User: The target is an ABM domain-containing protein from Actinomycetota: MVLEVTLIDVLPGRDGDFLEAYRLARPLIAGADGCRSVRVKRGTEASTRFLLLVEWDSIEAHEQNFRRTERFAQWRASIATTLAQPPLAEYFTDVIPDDARPHPDHDFFAA

The starting antibody Fv is: VH: EVQLLESGGGLVQPGGSLRLSCAASGFTFSLYAMSWVRQAPGKGLEWVSAISGLSGSPYYADSVKGRFTISRDNSKNTLYLQMNSLRAEDTAVYYCAKGPAPFDYWGQGTLVTVSS VL: DIQMTQSPSSLSASVGDRVTITCRASQSVGNFLNWYQQKPGKAPKLLIYAADYLKSGVPSRFSGSGSGTDFTLTISSLQPEDFATYYCQQMDDNGYTTFGQGTKVEIK

Predicted starting complex, target first:
Amino acid sequence: MVLEVTLIDVLPGRDGDFLEAYRLARPLIAGADGCRSVRVKRGTEASTRFLLLVEWDSIEAHEQNFRRTERFAQWRASIATTLAQPPLAEYFTDVIPDDARPHPDHDFFAA
Amino acid sequence: EVQLLESGGGLVQPGGSLRLSCAASGFTFSLYAMSWVRQAPGKGLEWVSAISGLSGSPYYADSVKGRFTISRDNSKNTLYLQMNSLRAEDTAVYYCAKGPAPFDYWGQGTLVTVSS
Amino acid sequence: DIQMTQSPSSLSASVGDRVTITCRASQSVGNFLNWYQQKPGKAPKLLIYAADYLKSGVPSRFSGSGSGTDFTLTISSLQPEDFATYYCQQMDDNGYTTFGQGTKVEIK
Repeated sequence: MVLEVTLIDVLPGRDGDFLEAYRLARPLIAGADGCRSVRVKRGTEASTRFLLLVEWDSIEAHEQNFRRTERFAQWRASIATTLAQPPLAEYFTDVIPDDARPHPDHDFFAA
Repeated sequence: EVQLLESGGGLVQPGGSLRLSCAASGFTFSLYAMSWVRQAPGKGLEWVSAISGLSGSPYYADSVKGRFTISRDNSKNTLYLQMNSLRAEDTAVYYCAKGPAPFDYWGQGTLVTVSS
Repeated sequence: DIQMTQSPSSLSASVGDRVTITCRASQSVGNFLNWYQQKPGKAPKLLIYAADYLKSGVPSRFSGSGSGTDFTLTISSLQPEDFATYYCQQMDDNGYTTFGQGTKVEIK
């Protein structure tokens, strides 16, 4: 499982248009094979900056089942005119699963 | 105000190495991708490399891949370009620029000359 | 790789002239096309981004148009400070960036 982190910069005055486009287009990402979740957050310092967070089964799932498909073409077409630049994706993996870690600091050892 | 200040240019022989630095200020450095763009004397602009802000993922033009290494130190607000196996065609002014694109802020440039 | 081809490579014009510079991409770049001005010995300066958005502080005589593969930078009435070299530039969806070869605008 990987977390896609994508910073999105929208054009001045187009943040409302981006959010509307995102609401309509979100199913294109969410419905792709290997997608586990999709979330968007707004930046607190710059209201035109957004953070797209997508959990994928793997980088290959993101590439094969979304980026190289008609889903991506439709996704990009729906938001492209609101963007200042193409977004770049960055990937992160779990270091240690929070709920699966053997750890003596919680009462699950007391059970 | 955003400021970008390159340093580390100079004269080097073919096959040599040089490390460029770019000191950044006036923005939250770790939230932005950074780029190196070069310009050979009398020639056009050529993108060299970029590095993402969060994970530090590097990107390279084919002309420098395997020879140049981009890096950043977010604690020092500094971008680096390690240039190895330098060739005469690497002679250029090297600019530091904010972002992967568009480049709304540029440094003043630092000259790298690769000559026998 | 996406190739960016500018036309013309150079032009001569007088103050007050309308100047047009074109940029052609080898494949569609949507609206993600930027224009820069560069004067000798100086770093480039962003003029236009996203095909037709004017950077804050850039004079309104500069405008951009186009989408997909064909783009135009227009200077409606050339001023003495506009004699420079102009570059188009794009970044693809994978983070790779290319510039056009440049167009030098000279005094006639």

Advisor: All structures and binding effects here are predicted, and none is measured.

User: Numbering each chain sequentially, round one changes H:Ser55 to Ile, L:Phe32 to Leu and L:Asn94 to Asp. What happens?

Advisor: H:Ser55 hydrogen-bonds to target Glu90, L:Phe32 lies against target Leu83 through Pro86, and L:Asn94 grazes target Arg67 and Leu88. Computed binding goes down sharply, so the starting design remains the template. No reliable pose emerges, but losing a hydroxyl and an aromatic ring may matter.

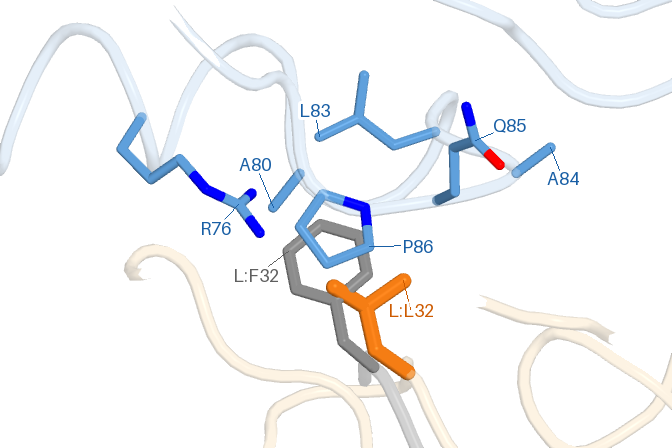
L:Phe32 to Leu near target Leu83 through Pro86, with the old side chain gray, the new orange and the target blue. Dashes in these pictures mark polar contacts in a single prediction; the discussion ignores those that don't recur across predictions.

User: What about H:Pro102 to Thr, L:Phe32 to Leu, L:Tyr53 to Phe and L:Asp93 to Ser?

Advisor: Besides the L:Phe32 contacts, H:Pro102 touches target Gln85, L:Tyr53 touches target Leu11, and L:Asp93 forms a salt bridge with target Arg76. The variant scores far below the template. Its placement is uncertain, though neutral serine cannot keep that bridge.

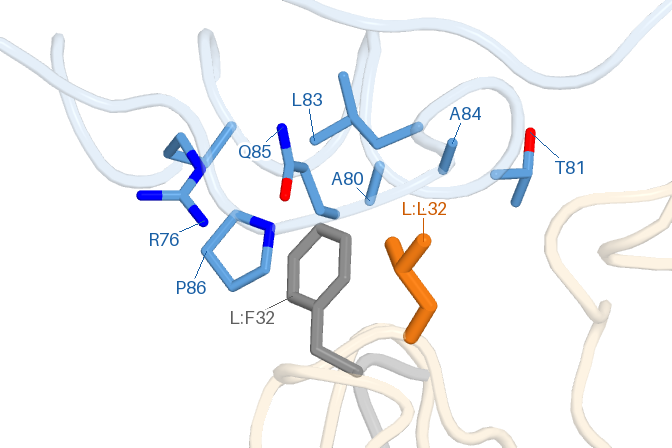
L:Phe32 to Leu among target Arg76, Ala80 and Pro86.

User: And H:Ser52 to Asn, H:Ser55 to Leu and H:Pro102 to Thr?

Advisor: Both serines hydrogen-bond to target Glu90, while the proline meets target Gln85. These edits are predicted to destabilize the complex greatly. The pose is unresolved; disturbed bonding to Glu90 is one possible cause.

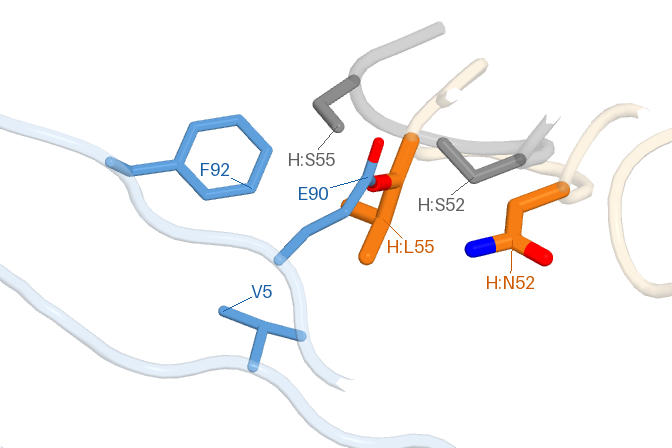
H:Ser55 to Leu and H:Ser52 to Asn beside target Val5, Glu90 and Phe92.

User: Next come L:Phe32 to His, L:Tyr53 to Met and L:Gly95 to Tyr.

Advisor: The rings rest on the target's Leu83 loop and Leu11 respectively, and the glycine brushes target Leu88. This design is predicted to bind much more weakly, with no dependable pose. Polar histidine and flexible methionine may cover those surfaces poorly.

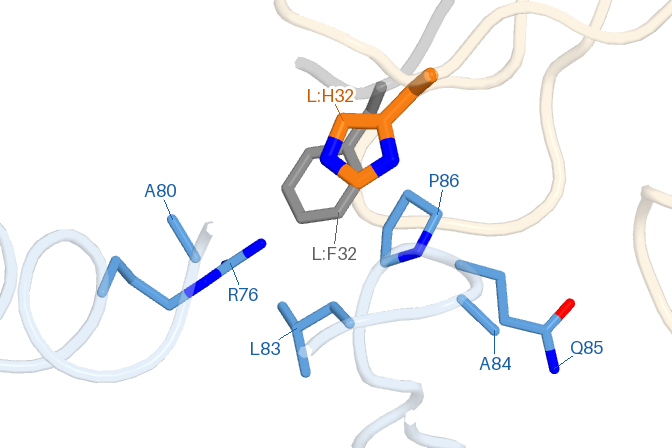
L:Phe32 to His facing target Leu83 through Pro86.

User: How do H:Leu31 to Phe, H:Tyr59 to Leu, L:Phe32 to Tyr and L:Asp93 to Ser fare?

Advisor: H:Leu31 bonds through its backbone to target Arg49, H:Tyr59 skims target Ala89, and the light-chain pair holds the Leu83 loop and Arg76. Computed binding goes down steeply. New contacts are unclear, but the salt bridge again loses its acid.

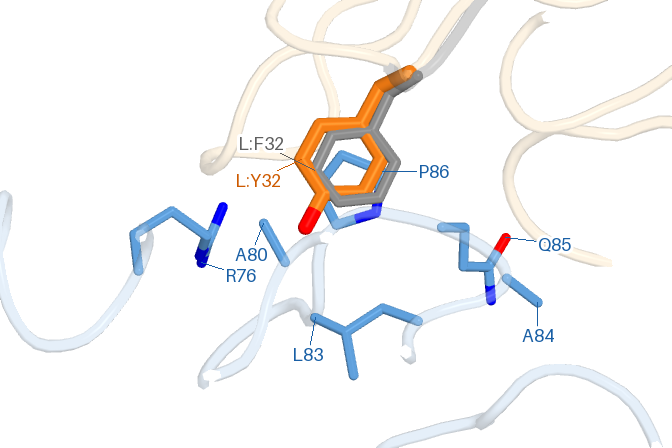
L:Phe32 to Tyr, overlaid on the template's pose, near target Ala80 and Pro86.

User: What of H:Thr28 to His, H:Tyr32 to Leu and L:Asp93 to Glu?

Advisor: H:Thr28 grazes target Glu45, H:Tyr32 leans on target Arg49, and L:Asp93 engages target Arg67 and Arg76. The set is predicted to impair binding, and its pose is doubtful. The charge survives, so glutamate's extra length or the missing ring could be responsible.

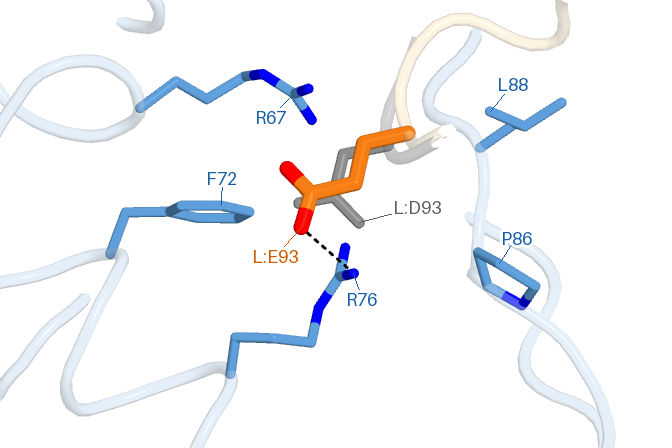
L:Asp93 to Glu near target Arg67, Phe72 and Arg76.

User: Suppose we change L:Tyr49 to Asp, L:Met91 to Thr, L:Asn94 to Arg and L:Gly95 to Ala.

Advisor: L:Tyr49 contacts target Leu11, L:Met91 contacts target Pro86 and Leu88, and the others lightly touch Leu88. The result scores well below the template, without a settled pose. Acid beside Leu11, or arginine near target Arg67, may be unfavorable.

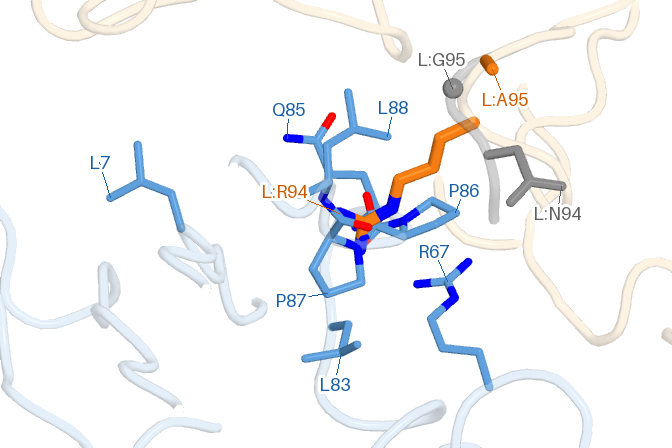
L:Asn94 to Arg and L:Gly95 to Ala, overlaid on the template's pose, near target Arg67 and Leu88.

User: And H:Ser52 to Glu, H:Leu54 to Glu, H:Ala101 to Leu and L:Ala50 to Gln?

Advisor: H:Ser52 bonds to target Glu90, H:Leu54 brushes it, H:Ala101 skims target Gln85, and L:Ala50 sits against target Leu11. They are predicted to destabilize the complex severely. No trustworthy pose results, but two new acids would plausibly repel Glu90.

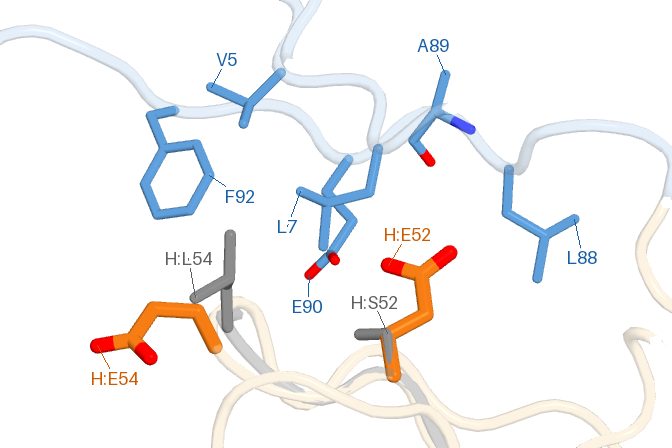
H:Leu54 to Glu and H:Ser52 to Glu, overlaid on the template's pose, around target Glu90 and Phe92.

User: What follows from H:Gly53 to Val, L:Asn31 to Val, L:Tyr49 to Arg and L:Asp92 to Asn?

Advisor: L:Tyr49 rests on target Leu11; the others graze target Glu90, Thr81 and Pro86, respectively. Computed binding goes down. The geometry is uncertain, though another charge facing hydrophobic Leu11 may hurt.

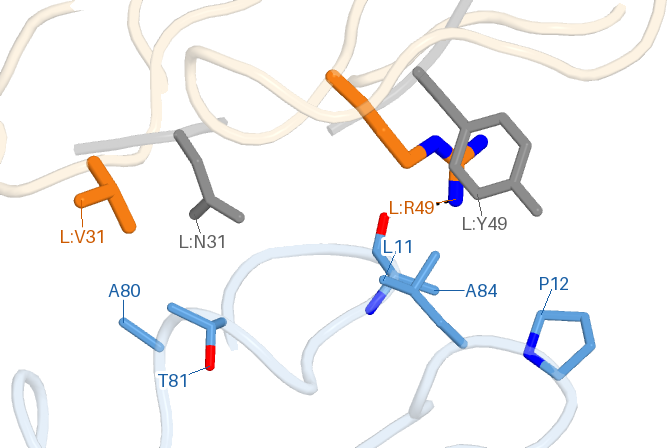
L:Tyr49 to Arg and L:Asn31 to Val near target Leu11 and Thr81.

User: How about H:Leu31 to Pro, L:Asp92 to Lys and L:Gly95 to Ala?

Advisor: H:Leu31 has its backbone bond to target Arg49, while the others skim target Pro86 and Leu88. The variant is predicted to bind far more weakly. Its pose is undetermined, but proline could distort the heavy-chain loop.

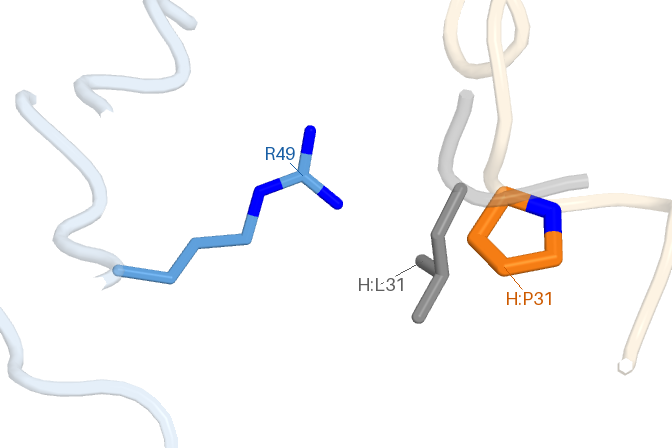
H:Leu31 to Pro, overlaid on the template's pose, beside target Arg49.

User: Now take H:Thr28 to Val, H:Ser55 to Gln, L:Phe32 to Leu and L:Tyr53 to Phe.

Advisor: The originals meet target Glu45 faintly, then Glu90, the Leu83 loop and Leu11. This combination scores far below the template and gives no clear pose. Every L:Phe32 replacement so far accompanies a drop, suggesting its ring matters, though none is tested alone.

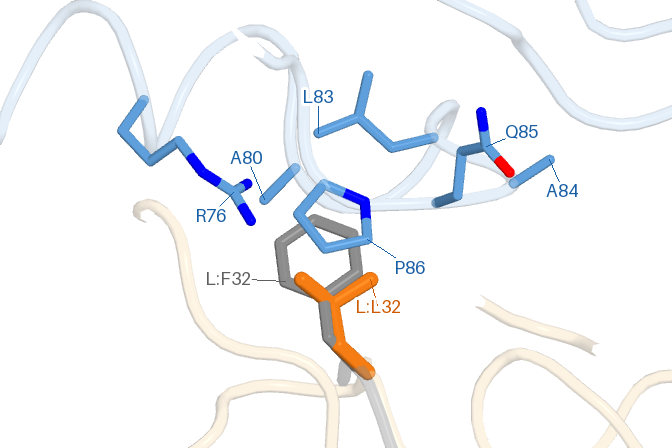
L:Phe32 to Leu beside target Ala80, Leu83 and Gln85.

User: What about H:Ser52 to Lys, H:Ala101 to Pro, L:Gly30 to Trp and L:Met91 to Gln?

Advisor: H:Ser52 bonds to target Glu90, H:Ala101 grazes target Gln85, L:Gly30 has no stable contact, and L:Met91 touches target Pro86 and Leu88. Together they are predicted to improve binding greatly, and this becomes the template.

H:Lys52 lies along Leu88 and Glu90 and hydrogen-bonds to the target's Ala89 backbone. L:Trp30 covers target Arg76 and Ala77 on a helix. H:Pro101 still grazes Gln85, L:Gln91 keeps Pro86, and H:Leu31 loses its Arg49 bond. The added helix coverage and lysine's reach and charge probably help, but their shares cannot be separated.

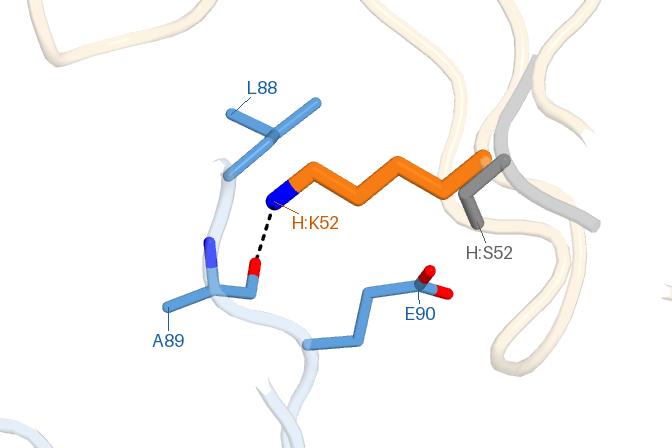
H:Ser52 to Lys beside target Leu88, Ala89 and Glu90.

User: From there, what do H:Ser55 to Pro, H:Gly56 to Ser, L:Asn31 to Val and L:Tyr53 to Ser do?

Advisor: H:Ser55 bonds to target Glu90, which H:Gly56 brushes. L:Asn31 now bonds to the target's Ala80 backbone, and L:Tyr53 covers target Leu11 and Pro12. Computed binding goes down heavily, so the template stays. No firm pose appears, but losing hydrogen-bonding groups and a ring is a likely cause.

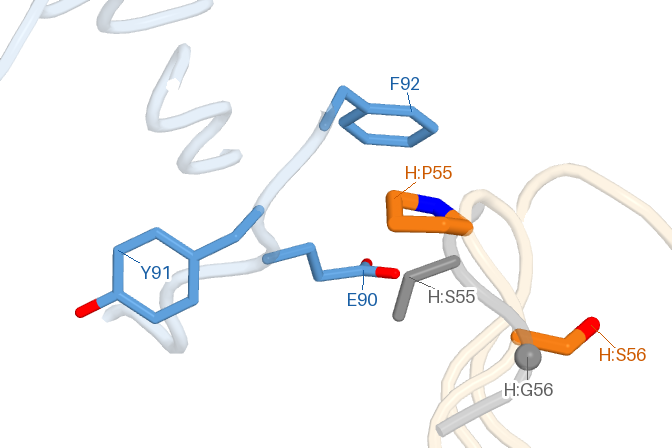
H:Ser55 to Pro and H:Gly56 to Ser, overlaid on the template's pose, near target Glu90 through Phe92.

User: And H:Phe29 to Leu, H:Ala33 to Val and L:Asp52 to Ser?

Advisor: None has a persistent target contact. The edits are predicted to stabilize the complex and enter the template. Only H:Val33 reaches the target, just touching Leu88, so contacts do little to explain the gain.

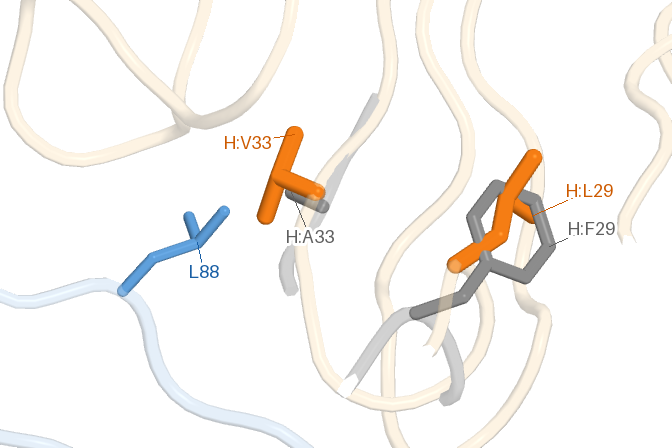
H:Ala33 to Val and H:Phe29 to Leu, with target Leu88.

User: What happens with H:Leu31 to Phe, H:Gly99 to Leu and L:Lys55 to Tyr?

Advisor: None of these touches the target consistently either. The variant scores above the template and replaces it.

H:Phe31 regains the backbone bond to target Arg49, H:Leu99 skims target Gln85, and L:Tyr55 stays clear. H:Pro100 gains target Asp9 and Gln85, and H:Pro102 gains Gln85. Packing fades between H:Lys52 and Leu88, H:Leu54 and Glu90, and L:Gln91 and Pro86. The third heavy-chain loop may be better seated. H:Phe31 also appears in round five's drop, so its own effect is unclear.

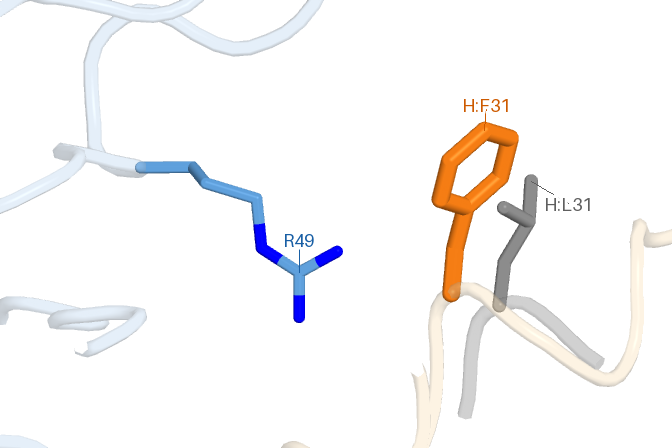
H:Leu31 to Phe beside target Arg49.

User: Which design comes out best, and what does this target want?

Advisor: The best carries the edits of rounds twelve, fourteen and fifteen, and is predicted to bind far more tightly than the start: VH: EVQLLESGGGLVQPGGSLRLSCAASGFTLSFYVMSWVRQAPGKGLEWVSAIKGLSGSPYYADSVKGRFTISRDNSKNTLYLQMNSLRAEDTAVYYCAKLPPPFDYWGQGTLVTVSS VL: DIQMTQSPSSLSASVGDRVTITCRASQSVWNFLNWYQQKPGKAPKLLIYAASYLYSGVPSRFSGSGSGTDFTLTISSLQPEDFATYYCQQQDDNGYTTFGQGTKVEIK

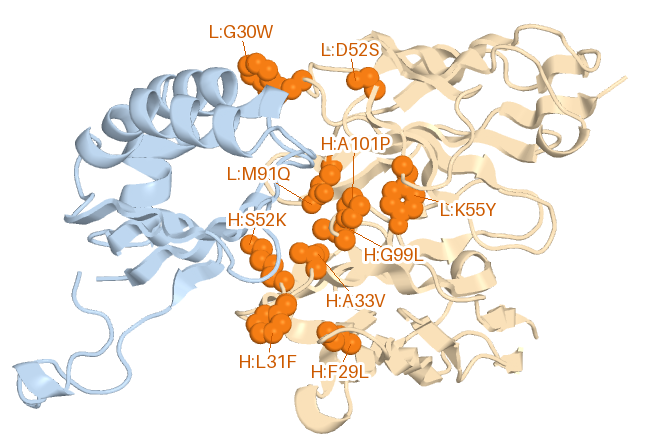
The final complex, with the target pale blue, the binder pale orange and changed side chains as orange spheres.

The predictions favor hydrogen-bonding partners along the target's Ala89 and Glu90: long, positive H:Lys52, small H:Ser55 and the backbone of H:Leu54. They favor aromatics at L:Trp30 and L:Phe32, covering the Arg76 helix and Leu83 loop, with L:Asn31 bonding to Ala80. L:Tyr49, L:Ala50 and L:Tyr53 shield target Leu11, and H:Pro100 and H:Pro102 meet Gln85. Acidic L:Asp93 pairs with Arg76, while L:Asn94 bonds to Arg67.

Since edits always come in groups, the cautions are inferences: avoid acids near target Glu90, charges against Leu11, and replacing H:Ser55, L:Phe32 or L:Asp93.